Q: How can a small helical protein grip a surface that mixes hydroxyl groups, greasy side chains and positive charges? The target is elongation factor P from Alphaproteobacteria.

Target sequence: MPQAGRLDTLPIGTYQCTLPGDASGPAWHRVPDADFTILNASSYEAKGSSGVYLLRGDLVTFTRGPLKGTTLERTGRIMLRERADDGTLGEMRCVRAGQAD

Starting binder: NLPSRKTLEKLARIYLREIKKIERELAKYPEDEAEKGEFSDHEDVKILASDARNAIEEFENTDDDEDAFYYVQNALDFLQNAQATFKEYLAKLQ

Predicted starting complex, target first:
Amino acid sequence: MPQAGRLDTLPIGTYQCTLPGDASGPAWHRVPDADFTILNASSYEAKGSSGVYLLRGDLVTFTRGPLKGTTLERTGRIMLRERADDGTLGEMRCVRAGQAD
Amino acid sequence: NLPSRKTLEKLARIYLREIKKIERELAKYPEDEAEKGEFSDHEDVKILASDARNAIEEFENTDDDEDAFYYVQNALDFLQNAQATFKEYLAKLQ
Repeated sequence: MPQAGRLDTLPIGTYQCTLPGDASGPAWHRVPDADFTILNASSYEAKGSSGVYLLRGDLVTFTRGPLKGTTLERTGRIMLRERADDGTLGEMRCVRAGQAD
Repeated sequence: NLPSRKTLEKLARIYLREIKKIERELAKYPEDEAEKGEFSDHEDVKILASDARNAIEEFENTDDDEDAFYYVQNALDFLQNAQATFKEYLAKLQ
């Protein structure tokens, strides 16, 4: 019988997205338009509007709302990376803001 | 304050009934897009309903009142989004 445990969901909070910076500039470049806030087990908010996401394994898919069509891959407990339609990982990282609430 | 365990059990029973209803209604429609590289609305509803059901199971398996409340809240969120997604799926079929 499988061990009962906590349902795997994305931690509630705001995820801030960045791209790598240039060699001569800041190490990271913020992408505020990609930011989102996880509200519940399948609900998020971005750009002032709410939507739906699905977490299946490490794959995060936004299926409704302003980020619809975006797919991220969870690569750490609170770190996600952009995932292209062909399954390759992009350079954008989204990290839950570091302080607990 | 946390809702009582008895209150959570009542909510879980209501949510489970609604989960079963949406599963039955969804089953009336074809699953022919399961082979695509991306999910369809039909598959999304199925996943959300399954996740809602799993959240109810986690609620039933925990003795921790904070976790119990957390799981019941998750079940509602999954269920509401399954219903919303299903409504949009049906609208596309019209």

A: It has to cover the greasy patches while giving buried polar groups partners to replace the water they lose. All structures and binding outcomes here are computed, not measured.

Q: Is the binder worse after L to K at position 16?

A: No, it is predicted to bind about the same. This first-helix position has no lasting target contact with either side chain. The starting binder remains the working design.

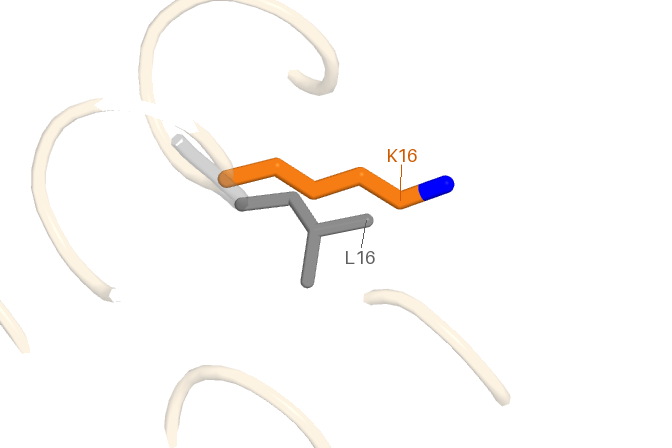
L to K at position 16, with no target residue near enough to draw; close-ups show old side chains in gray, new ones in orange and target residues in blue. Here and below, any dashes link polar atoms that lie close in one sampled model; the text goes by what most predictions agree on, which may be fewer bonds.

Q: Suppose D to F at position 51 and N to T at position 74 are introduced. What happens?

A: Binding would probably weaken greatly, with no reliable complex predicted, so both are dropped. D51, in the second helix, grazes target L7, and N74, in the third, rests against target A41. A bulky ring or a branched threonine may fit poorly, but this step cannot separate them.

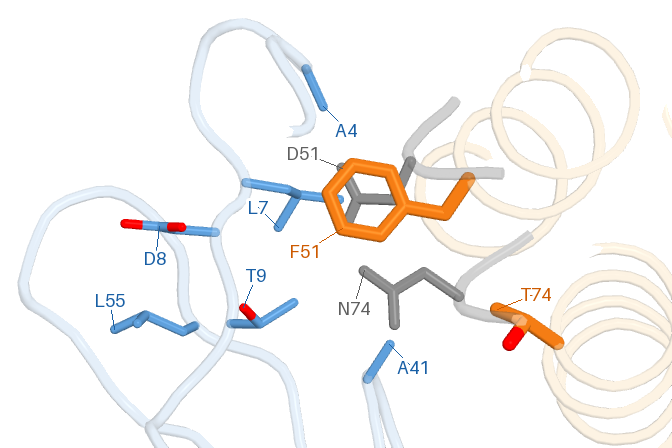
D to F at position 51 and N to T at position 74, near target L7, T9 and A41.

Q: Tell me if E to V at position 58 with D to L at position 77 compromises binding.

A: Yes, severely: the prediction finds no convincing pose, and neither is kept. E58 only brushes target R6 and L7. D77, in the third helix, hydrogen-bonds to the backbone of target A41 to S43 and to both serine hydroxyls. Leucine's side chain cannot do that, making it the likelier culprit.

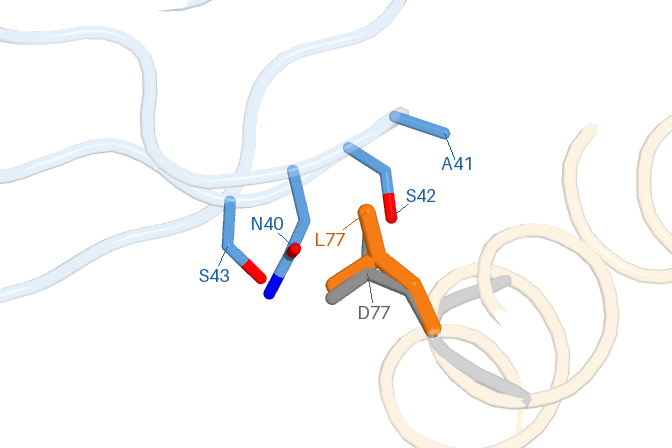
D to L at position 77, laid onto the earlier pose beside target N40 to S43.

Q: Is it a worse binder after G to D at position 37, E to F at position 38 and N to R at position 54?

A: No, it is predicted to bind better, and this becomes the working design. Loop positions 37 and 38 make no steady contact before or after. N54, in the second helix, just reaches target L7, whereas the longer arginine lies against target G5 and hydrogen-bonds to its backbone. That may explain the gain, though the three substitutions arrive together.

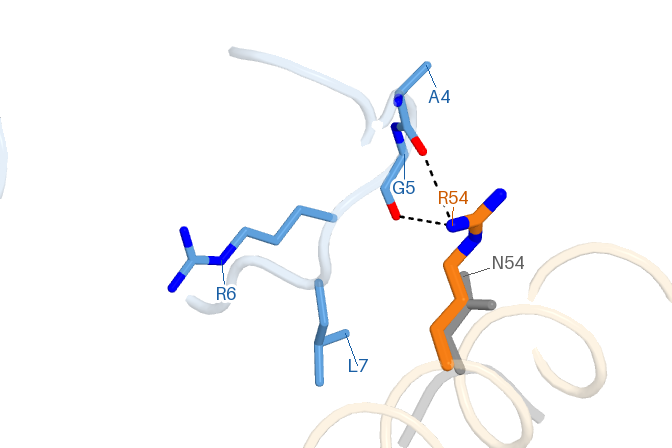
N to R at position 54, beside target G5, R6 and L7.

Q: What would Y in place of D at position 77 do?

A: It would probably weaken binding drastically. No dependable pose remains, so D77 stays. This lone substitution suggests that a large ring, even with a hydroxyl, cannot replace a compact carboxylate against target S42 and S43.

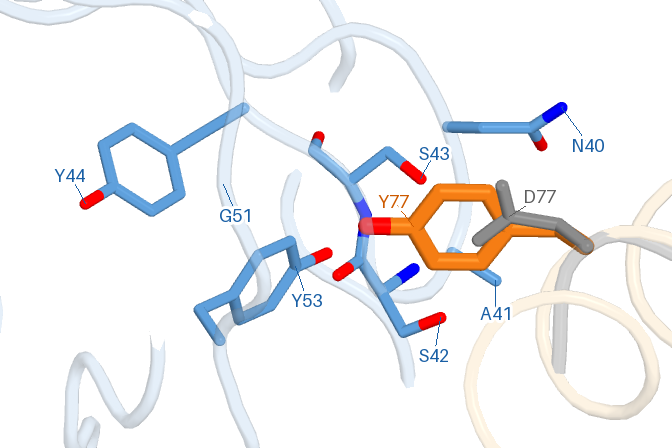
D to Y at position 77, laid onto the earlier pose near target N40 to Y44.

Q: Do D to K at position 44, D to N at position 77 and A to G at position 84 compromise binding?

A: Yes, heavily in the prediction, which leaves the pose uncertain. All are discarded. D44, in the second helix, sits against target L54 and T63, and A84, in the third, skims target R64. Asparagine keeps D77's shape without its charge, lysine adds positive charge near target arginines, and glycine can loosen a helix. Any could contribute.

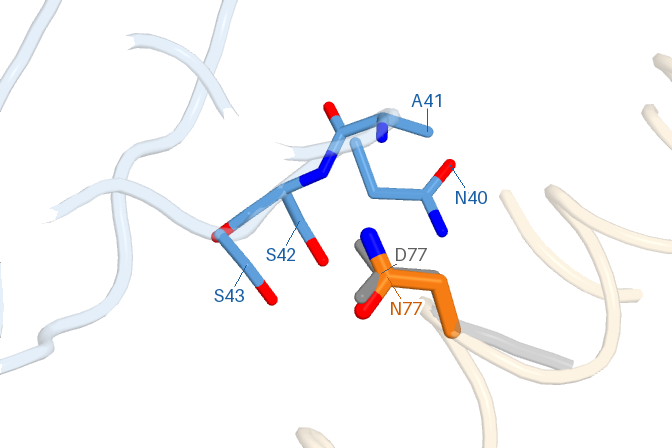
D to N at position 77, laid onto the earlier pose beside target N40 to S43.

Q: Is binding worse after D to G at position 44 and A to L at position 84?

A: No, predicted binding is about the same, and the working design stands. Glycine gives up the contact with target L54 and T63, while leucine settles against target R64. Loss and gain may cancel.

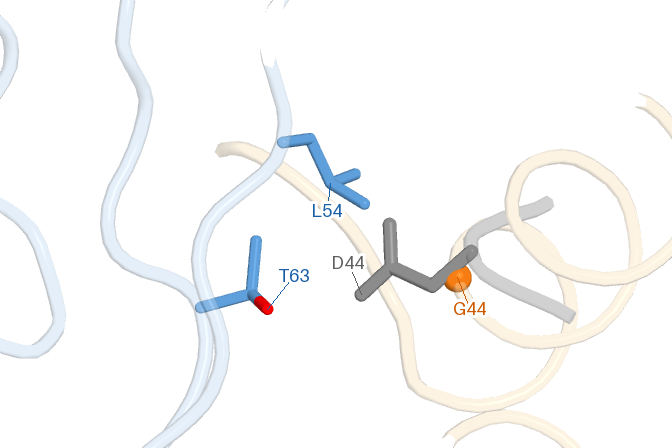
D to G at position 44, beside target L54 and T63.

Q: Suppose we consider F to S at position 39, E to Y at position 58 and F to H at position 78.

A: Binding would probably fall sharply, with no trustworthy pose, so none carries forward. In the working design, F39 leans on target T61, E58 forms a salt bridge with target R6, and F78 covers target L7, A41 and S42. Polar histidine may suit that greasy patch poorly, but all three substitutions disturb contacts.

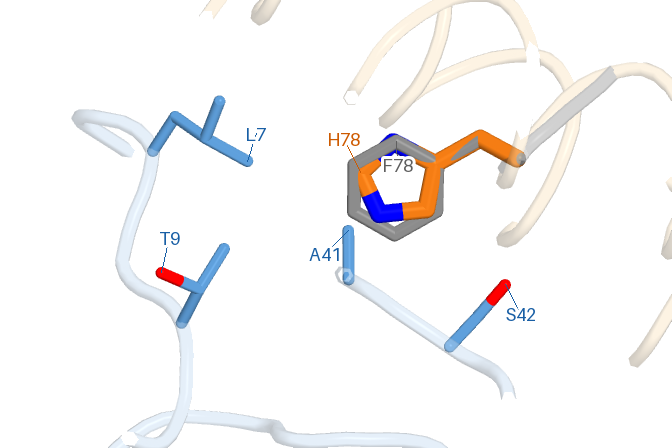
F to H at position 78, laid onto the earlier pose near target L7, A41 and S42.

Q: Tell me if D to N at position 44 with A to L at position 84 harms binding.

A: It doesn't; predicted binding strengthens, and both join the working design. N44 keeps the contact with target L54 and T63, while L84 has no steady partner here. The earlier glycine variant also carries L84, so asparagine makes the difference between them. A neutral side chain plausibly costs less to bury against leucine than a charged one.

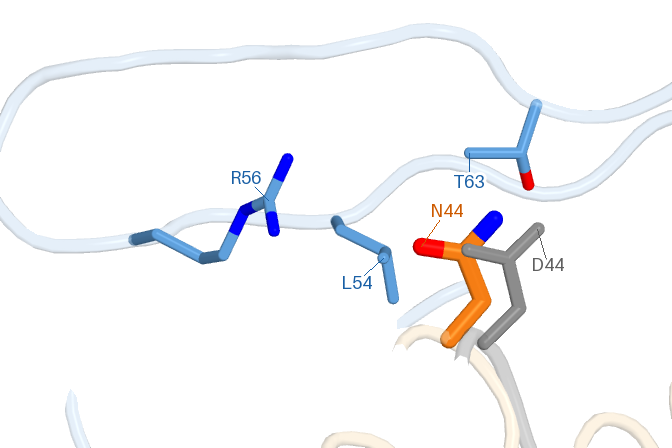
D to N at position 44, near target L54, R56 and T63.

Q: Is the binder worse after E to P at position 58 and D to A at position 77?

A: Yes, it is predicted to bind worse, and both are dropped. A77 keeps a backbone hydrogen bond to target S42, but the carboxylate's bonds vanish. P58 touches target G5 instead of R6 and L7, and may strain its helix. New contacts, binder F39 with target L54 and binder Y70 with target R6, apparently fail to compensate.

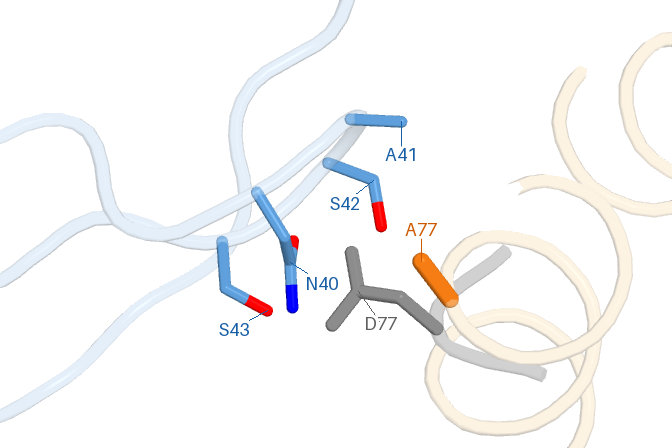
D to A at position 77, beside target N40 to S43.

Q: What would happen with K to R at position 10?

A: Probably little change at all. Both side chains are positive, and neither engages the target from this first-helix position. K10 stays.

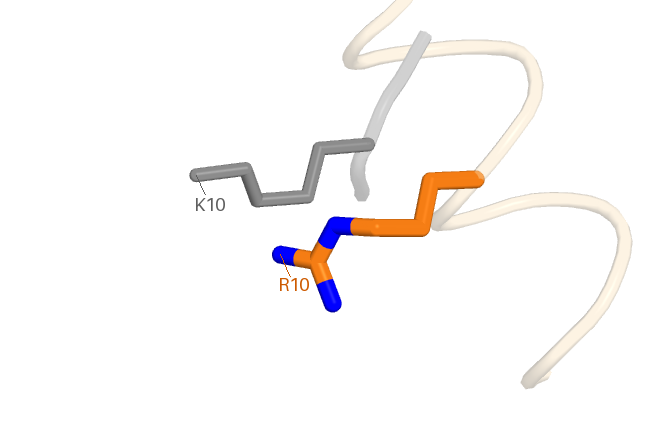
K to R at position 10, with no target residue near enough to draw.

Q: Do E to D at position 43, E to S at position 58 and N to Q at position 81 compromise binding?

A: Yes, predicted binding suffers badly and no credible pose emerges, so none is retained. E43 has no steady contact, and E58 rests on target R6 and L7. N81, a helical turn beyond D77, hydrogen-bonds to target S42 and S43 and touches V52. Glutamine's extra carbon could misplace the amide, though its effect is not isolated.

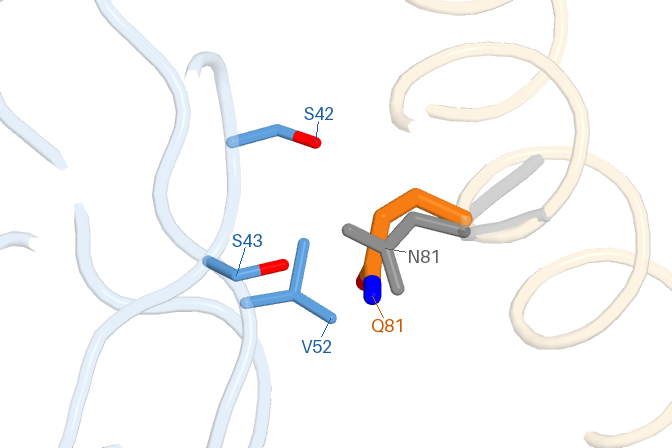
N to Q at position 81, laid onto the earlier pose beside target S42, S43 and V52.

Q: Is binding worse after N to F at position 44, D to S at position 51 and L to V at position 79?

A: Yes, the prediction is worse, and the working design holds. F44 still meets target L54 and T63, S51 loses a faint touch on target L7, and position 79 makes no steady contact either way. Binder D77 gains contacts with target N40 and A41, but binder Y70 loses its hydrogen bond to target T9. The larger ring may shift the binder, although the cause is unresolved.

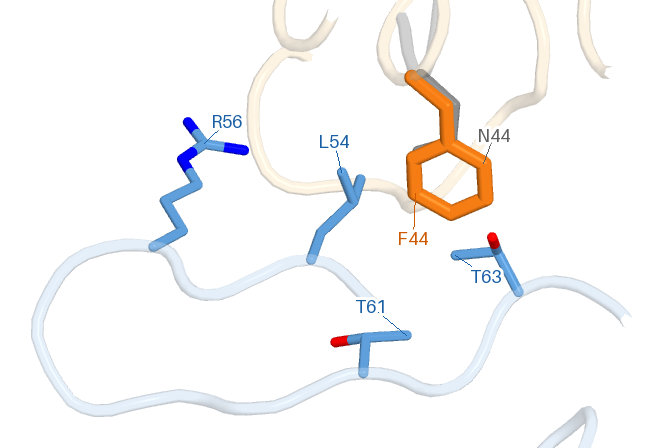
N to F at position 44, near target L54, R56, T61 and T63.

Q: Suppose F to P at position 39 and Q to N at position 73 are introduced.

A: Binding would likely improve, and both enter the working design. The contacts don't explain it: F39 lies against target R56, P39 merely grazes target T61, and position 73 has no steady partner. Proline might stiffen the loop in a useful shape.

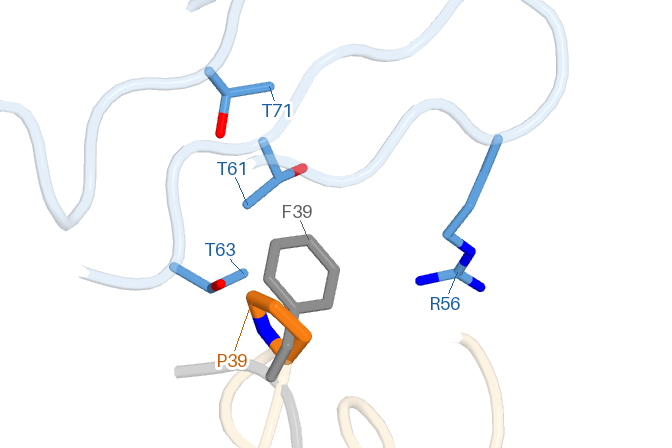
F to P at position 39, near target R56, T61 and T63.

Q: Tell me if A to S at position 55 with E to S at position 58 compromises binding.

A: No, predicted binding is intact but no better, so neither is adopted. Only glancing contacts disappear, A55 with target L7 and E58 with target G5 and L7. This tolerance suggests that other substitutions drive the earlier losses involving position 58.

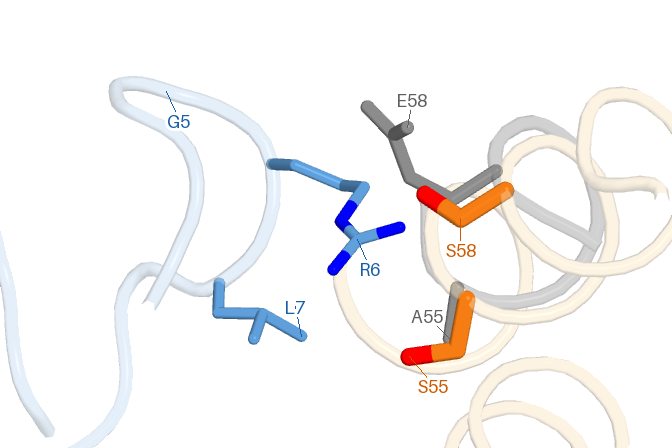
A to S at position 55 and E to S at position 58, near target G5, R6 and L7.

Q: Is the binder worse after F to E at position 38?

A: No, it is expected to bind about the same, and F38 stays. The ring only skims target R56 and T61. Glutamate rests on target T61, while binder P39 and N44 gain contacts with target T63. The ring therefore seems dispensable here.

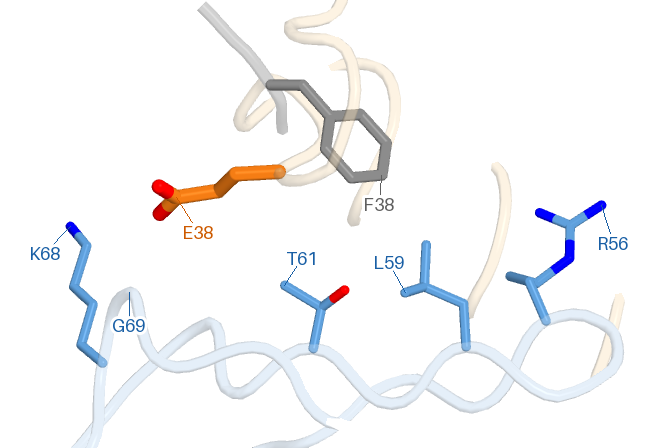
F to E at position 38, near target R56, L59 and T61.

Q: What would N to T at position 44 do?

A: It would likely improve binding, and it is kept. Threonine also sits against target L54 and T63, plausibly offering a methyl to the leucine while staying small and polar. Binder F38 gains contact with target F62, and binder L48 loses contact with target V52.

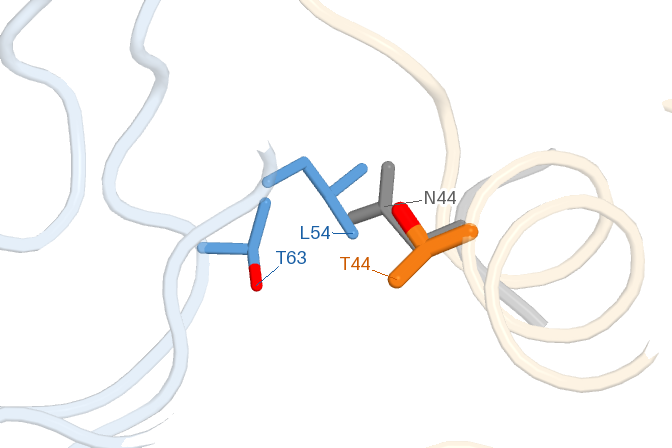
N to T at position 44, beside target L54 and T63.

Q: Which design is best overall?

A: This last working design, predicted to bind far better than the start, with a confidently modelled interface. It carries D37, F38, P39, T44, R54, N73 and L84.

Final binder: NLPSRKTLEKLARIYLREIKKIERELAKYPEDEAEKDFPSDHETVKILASDARRAIEEFENTDDDEDAFYYVNNALDFLQNAQLTFKEYLAKLQ

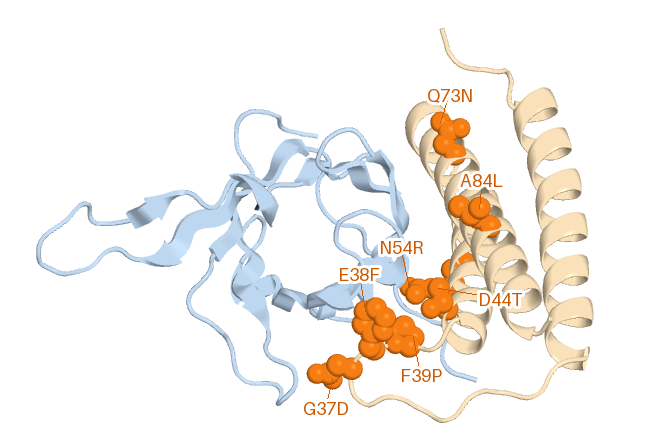
The final complex, with the target pale blue, the binder pale orange and side chains that differ from the start as orange spheres.

Q: What does this target want from a binder?

A: The predictions favor short hydrogen-bonding side chains, D77 and N81, against target S42 and S43, with aromatic F78 covering target L7 and A41. Evidence is strongest for D77, since every variant replacing it fares worse. Target L54 is covered by binder I47, L48 and position 44, where a small, neutral side chain does best.

Around that core, the final model has binder R54 bonding to the backbone of target G5 and R6, and binder Y70 and Y71 bonding to target T9 and R6. Binder F38 and P39 lie over target T61. Acidic D37, E58 and E88 pair with target R83, R6 and R64, though E58 appears replaceable.

The predictions argue against bulk or lost charge at 77 and, less firmly because those substitutions come in groups, against lengthening 81, making 78 polar, or putting a ring or positive charge at 44.